Q: A tryptophan sits amid charged residues on a helical face of this target, a bacterial ribbon-helix-helix CopG domain-containing protein.

The target sequence is MAKRKEDTPWVDVDPTRKIGINVPMPAPLMKKLDYLIEHKAIRSKSSFIRDMVEKAADEEIANLWRLHEAVIAYESRKRR

The starting nanobody is EVQLVESGGGLVQPGGSLRLSCVGSGRTFRGGMVGWYRQAPGQEPEFLARILTRTVIEYADSVKGRFTISRDLAKSTVYLQMDYLKPEDTAVYYCNALSFRQSGPAWGQGTQVTVSS

Here is the predicted structure of the unmutated complex.
Amino acid sequence: MAKRKEDTPWVDVDPTRKIGINVPMPAPLMKKLDYLIEHKAIRSKSSFIRDMVEKAADEEIANLWRLHEAVIAYESRKRR
Amino acid sequence: EVQLVESGGGLVQPGGSLRLSCVGSGRTFRGGMVGWYRQAPGQEPEFLARILTRTVIEYADSVKGRFTISRDLAKSTVYLQMDYLKPEDTAVYYCNALSFRQSGPAWGQGTQVTVSS
Repeated sequence: MAKRKEDTPWVDVDPTRKIGINVPMPAPLMKKLDYLIEHKAIRSKSSFIRDMVEKAADEEIANLWRLHEAVIAYESRKRR
Repeated sequence: EVQLVESGGGLVQPGGSLRLSCVGSGRTFRGGMVGWYRQAPGQEPEFLARILTRTVIEYADSVKGRFTISRDLAKSTVYLQMDYLKPEDTAVYYCNALSFRQSGPAWGQGTQVTVSS
């Protein structure tokens, strides 16, 4: 049985389900986050981290799709 | 097999608005790369807009500021809101969807948009 790759495995996953990971961070970075909260630039460390990670992950996913599109276009022209 | 159906085209006066719909099936359509293109007779297809992820959207310069692409996961639909339409926007509009599991994009049948006074 051939293994299948799921194109969009995050679709239909319960968005309220949270899964933790342990990511120790450099102390100076944590001081910067404390500073941002103190000056009301961000609301919380966890929401800021989640927002930044999702944004970065989405950009990397978009890069994979852009590459896939380019390969399809190249292969289509080559077969002509 | 993914099938896509465009709708919402029609005749509109210059300066008017239309919202196109692209209805598809499956998780790849709901969460993957979906794009809008248009083709006038005798011309190559023109890229307009695409959604690559939930937060990554791209527009062609020719329509930026006038067209807005969006996605409704519950309705399995991708929309193209077109505002300030010009006669130059007259074309057949197509949506497509990509998959890593298929060798080429799935295309809809197209919907005609005509901008004329």

How should I read the comparisons?

A: The structures are models, so every effect on binding is a prediction too. Each variant edits the nanobody and is compared with the baseline, the best design so far. Numbering is sequential along each chain.

Q: What about Thr28→Ser and Gly32→Asp in CDR1, with Gln102→Ser in CDR3?

A: Thr28 hydrogen-bonds to target Asp7, while Gly32 grazes target Thr8 and Trp65, and Gln102 target His68. The predicted effect is negative, and no reliable pose emerges. The added acid may repel Asp7.

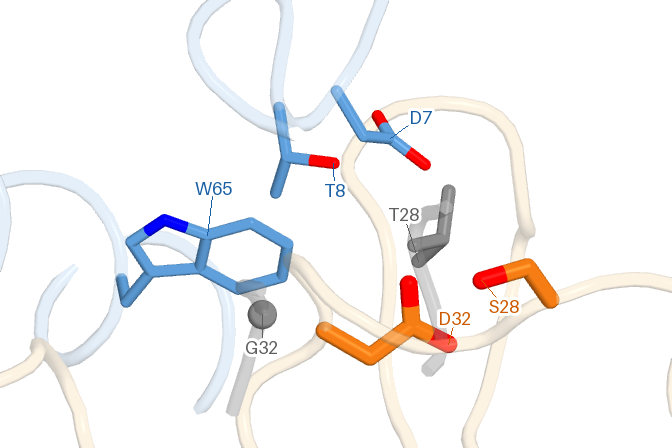
Thr28→Ser and Gly32→Asp are overlaid on the earlier pose near target Asp7, Thr8 and Trp65, with old side chains gray, new ones orange and target residues blue. Only one of the repeated predictions is pictured each time, with dashes for its possible hydrogen bonds; a bond that most other predictions lack is treated as absent in the text.

Q: And Thr53→Ala in CDR2, with Arg101→Gln and Gly104→Val in CDR3?

A: Thr53 rests against target Asp58, Ile61 and Ala62. Arg101 touches target Arg4 and bonds to the Lys5 backbone, and Gly104 brushes target Ile72. This variant comes out ahead in the prediction and becomes the baseline. Ala53 touches only Asp58, Gln101 keeps the Lys5 bond, and Val104 makes no lasting contact. Separating two positive charges may help, though no edit is isolated.

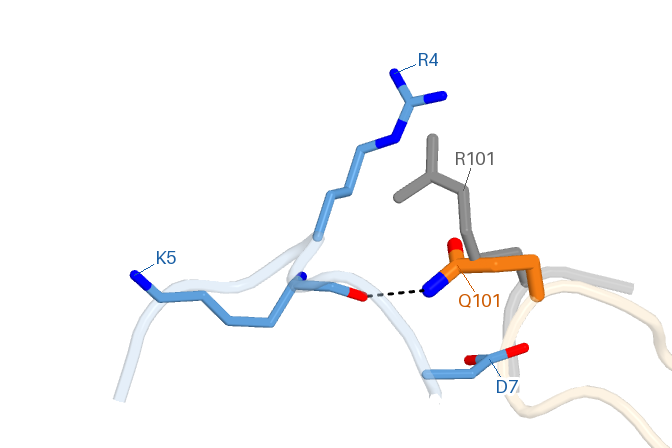
Arg101→Gln is shown with target Arg4, Lys5 and Asp7.

Q: What does Gly32→Asn do alone?

A: The glycine only skims target Thr8 and Trp65. The edit is predicted to be advantageous and is carried forward. Asn32 hydrogen-bonds to target Asp7 and lies against both it and Trp65. A neutral amide probably fills the gap without repelling the acid.

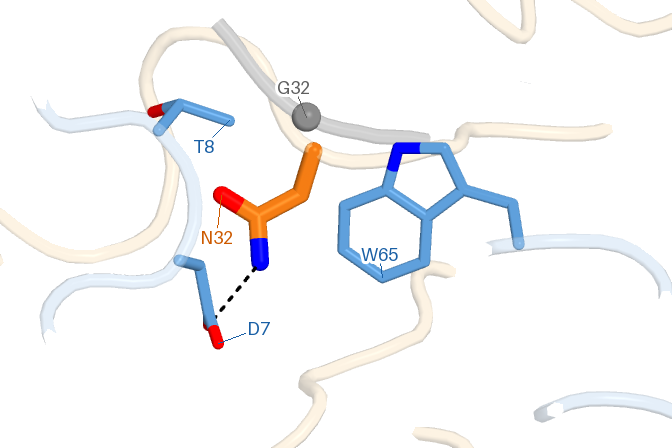
Gly32→Asn is shown with target Asp7, Thr8 and Trp65.

Q: How about Arg50→Phe, Ala53→Leu and Arg54→Tyr in CDR2?

A: Arg50 and Arg54 form salt bridges with target Glu69 and Glu54 respectively, and Ala53 touches target Asp58. The calculation strongly disfavors this variant and gives no dependable pose. Uncharged rings cannot replace those bridges, which may explain it.

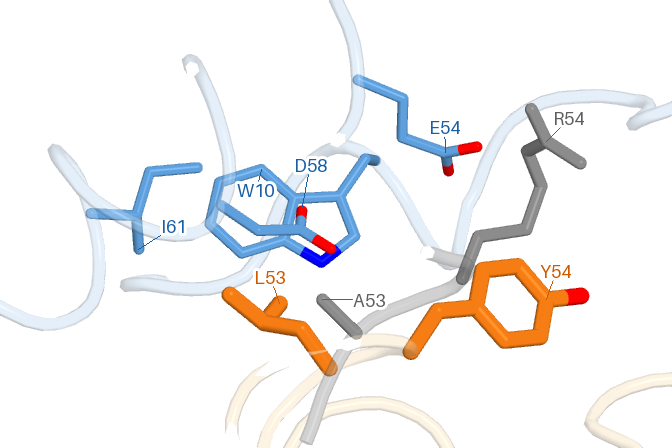
Ala53→Leu and Arg54→Tyr appear with target Trp10, Glu54, Asp58 and Ile61.

Q: And Ala53→Val, Glu58→Arg and Leu98→Phe?

A: Ala53 meets target Asp58, the nanobody's Glu58 pairs with target Arg66, and Leu98 in CDR3 covers target Trp65, Glu69 and Ile72. The predicted effect is strongly negative, with the pose uncertain. Charge reversal opposite Arg66 is a plausible cause, as is crowding.

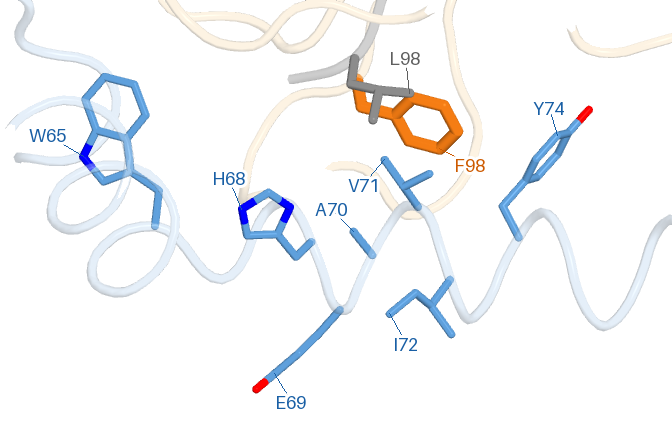
Leu98→Phe appears with target residues including Trp65, His68, Glu69 and Ile72.

Q: What if Ala53→Thr and Gln101→Arg restore the original residues?

A: Ala53 contacts target Asp58, and Gln101 bonds to the target's Lys5 backbone. The variant falls far behind in the prediction. Thr53 regains target Ile61 and Ala62, and Arg101 keeps the Lys5 bond, but nanobody Leu52 and Thr55 lose backbone hydrogen bonds. The larger residue at 53 may unseat CDR2, though the added charge could also matter.

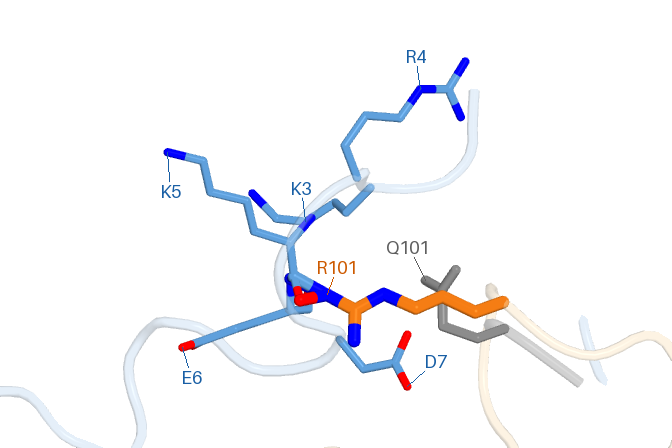
Gln101→Arg is drawn beside the target stretch from Lys3 to Asp7.

Q: What happens with Asn32→Ser and Arg54→Ser?

A: Asn32 engages target Asp7 and Trp65, and Arg54 pairs with target Glu54. Together the edits are predicted to be very damaging. Ser32 scarcely reaches Trp65, and Ser54 trades the salt bridge for a backbone bond to target Asp58. Serine seems too short for either original job.

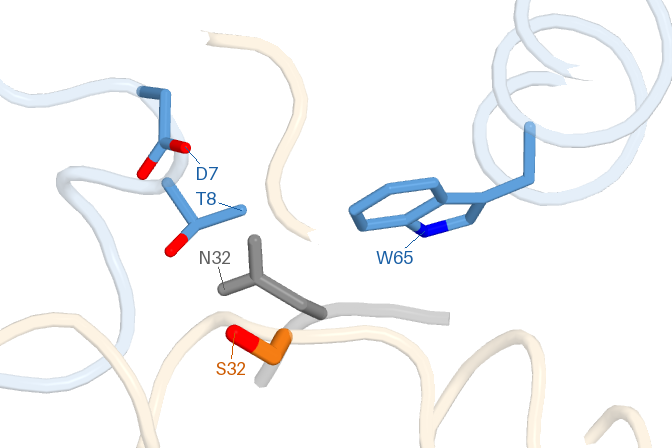
Asn32→Ser is shown with target Asp7, Thr8 and Trp65.

Q: And Ser103→Thr in CDR3?

A: Ser103 lightly touches target Ile72 and Arg79. The calculation disfavors the edit. Thr103 merely brushes Ile72, and the contacts offer no clear explanation.

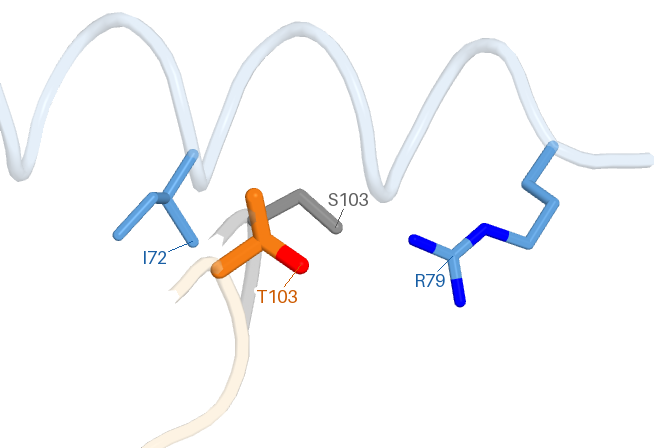
Ser103→Thr appears with target Ile72 and Arg79.

Q: How do Arg30→Ala in CDR1 and Pro105→Thr in CDR3 fare?

A: Arg30 leans on target Val11 and forms a salt bridge with Asp12, while Pro105 sits against target Ile72. The variant comes out far behind in the prediction. The bridge disappears and both packing contacts fade, so either edit could be responsible.

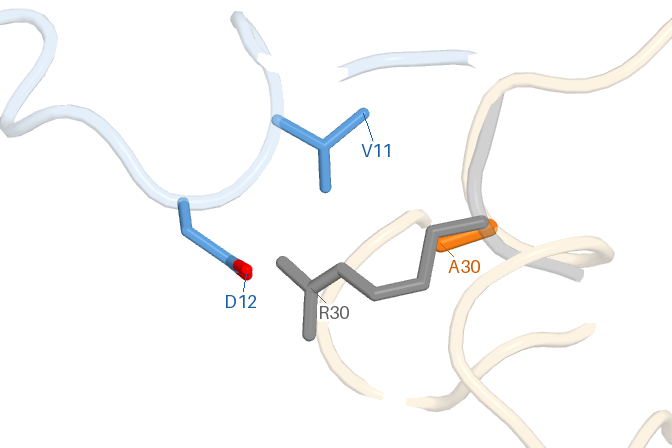
Arg30→Ala is drawn with target Val11 and Asp12.

Q: What about Phe100→Met in CDR3?

A: Phe100 nestles among target Asp7, Leu64, Trp65 and His68, with a backbone bond to Asp7. The predicted effect is sharply negative. Methionine keeps those contacts, but nanobody Asn32 loses its hold on Asp7 and Trp65. The rigid ring may organize its surroundings in a way a flexible chain cannot.

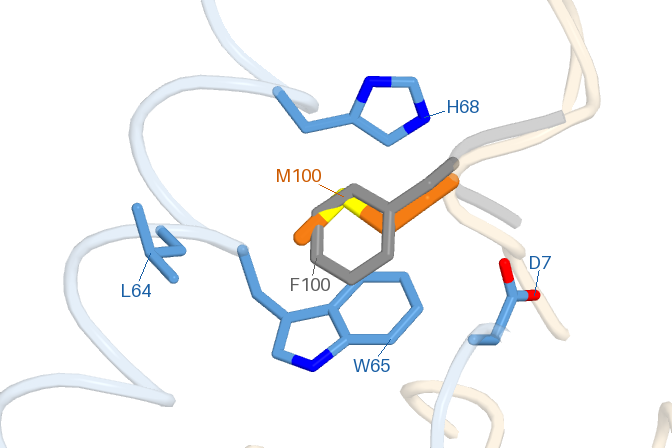
Phe100→Met is shown among target Asp7, Leu64, Trp65 and His68.

Q: And Gln102→Ser together with Ser103→Thr?

A: In this baseline Gln102 makes a backbone bond to target His68, and Ser103 grazes target Ile72 and Arg79. The pair is favored by the calculation and joins the baseline. Ser102 keeps the bond, while Thr103 now rests on target Glu75 and makes a backbone bond to Arg79. Since Thr103 alone is disfavored, the smaller neighbor probably lets the loop settle differently.

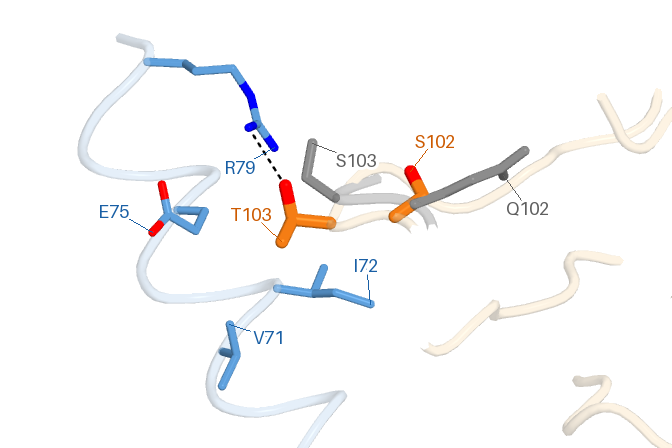
Gln102→Ser and Ser103→Thr appear with target Val71, Ile72, Glu75 and Arg79.

Q: What of Phe100→Leu, Gln101→Arg and Thr103→Ser?

A: Phe100 occupies its niche by target Leu64, Gln101 bonds to target Lys5 and Asp7, and Thr103 holds target Glu75 and Arg79. This combination is predicted to be highly damaging. Leu100 misses Leu64, and Ser103 loses both partners. Arg101 gains a salt bridge with Asp7 but sits near target Arg4, so repulsion and lost packing may outweigh the gain.

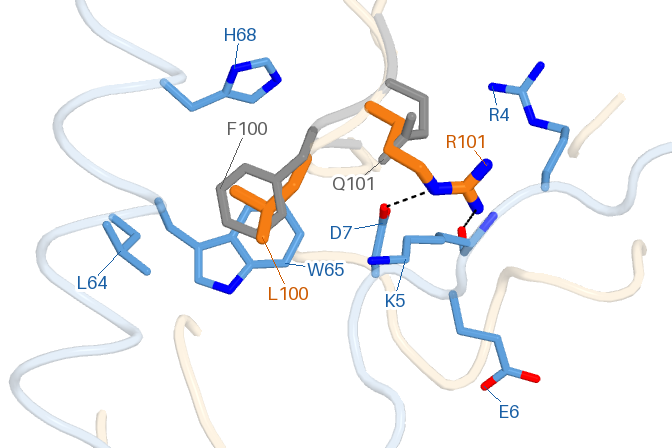
Phe100→Leu and Gln101→Arg are shown with target residues including Arg4, Asp7, Leu64 and Trp65.

Q: And Asn32→Gly, Leu52→Phe and Gln101→His?

A: Asn32 contacts target Asp7 and Trp65, and Gln101 target Lys5 and Asp7. Leu52 in CDR2 lies against target Ala62 and Arg66, with a backbone bond to Trp65. The prediction puts this variant far behind, without a trustworthy pose. Lost hydrogen bonds and added bulk could both contribute.

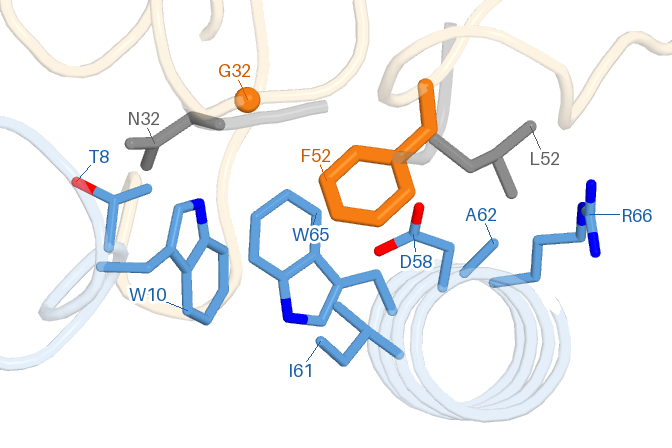
Leu52→Phe and Asn32→Gly appear with target residues including Thr8, Ala62, Trp65 and Arg66.

Q: What does Ser99→Thr do in CDR3?

A: Ser99 hydrogen-bonds to target Asp7 and, through its backbone, to target His68. The edit is predicted to be tolerated, with about no change, so the baseline keeps serine. Thr99 makes both bonds, presumably because it retains a hydroxyl.

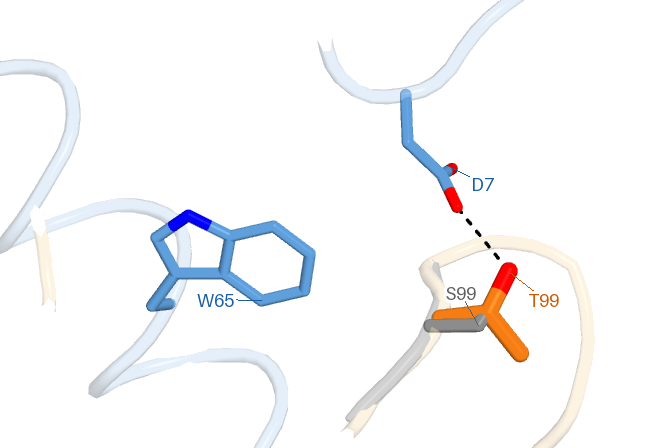
Ser99→Thr is drawn with target Asp7 and Trp65.

Q: How about Phe100→Val?

A: The ring contacts target Asp7, Leu64, Trp65 and His68. Valine is heavily disfavored by the calculation, and its placement is uncertain. A short, branched side chain probably cannot span that space.

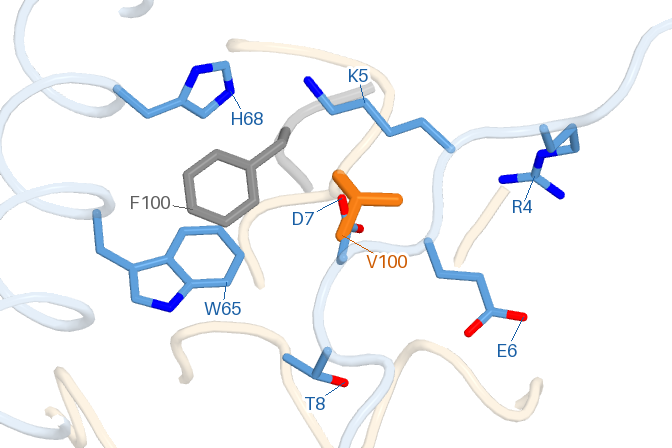
Phe100→Val is overlaid on the earlier pose near target residues including Asp7, Trp65 and His68.

Q: And Leu52→Phe by itself?

A: Leu52 fits against target Ala62 and Arg66 and bonds through its backbone to Trp65. The predicted effect is strongly negative, with no convincing pose. The ring is probably too bulky so close to the helix.

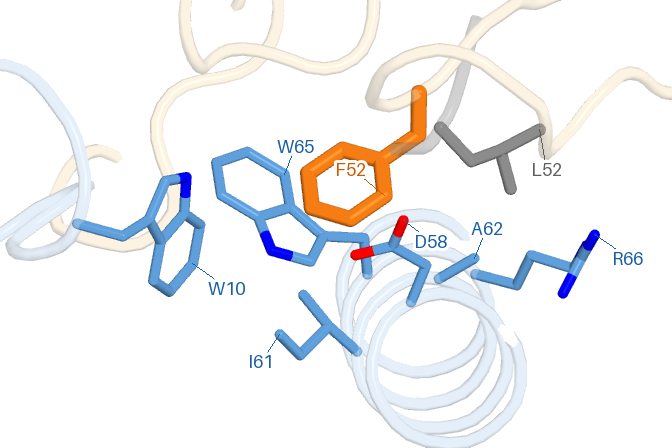
Leu52→Phe is shown with target residues including Ala62, Trp65 and Arg66.

Q: Which design is best overall?

A: The one carrying Gly32→Asn, Thr53→Ala, Arg101→Gln, Gln102→Ser, Ser103→Thr and Gly104→Val. It comes out far ahead of the start in the prediction, with a confidently modeled interface.

Its sequence is EVQLVESGGGLVQPGGSLRLSCVGSGRTFRGNMVGWYRQAPGQEPEFLARILARTVIEYADSVKGRFTISRDLAKSTVYLQMDYLKPEDTAVYYCNALSFQSTVPAWGQGTQVTVSS

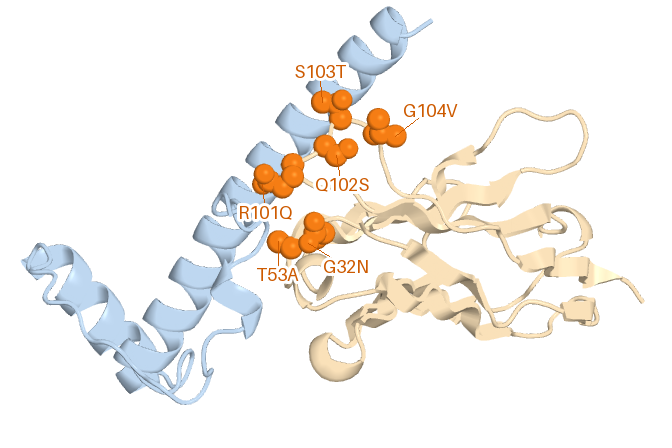
The whole complex shows the target in pale blue and the nanobody in pale orange, with side chains that differ from the start as orange spheres.

Q: So what does this target want from a binder?

A: Around target Trp65 and Asp7, the predictions favor an aromatic ring at nanobody position 100, a neutral amide at 32 and leucine at 52, each supported by single edits. Serine or threonine serves at 99.

Combined edits give less direct support for small alanine at 53, neutral glutamine at 101, proline at 105, and Thr103 when paired with Ser102. They also favor keeping complementary charges: nanobody Arg30, Arg50, Arg54 and Glu58 facing target Asp12, Glu69, Glu54 and Arg66, respectively.

The predictions argue against replacing the ring at 100, adding bulk where CDR2 meets the helix, giving up those salt bridges and, more tentatively, placing like charges beside target Arg4 or Asp7.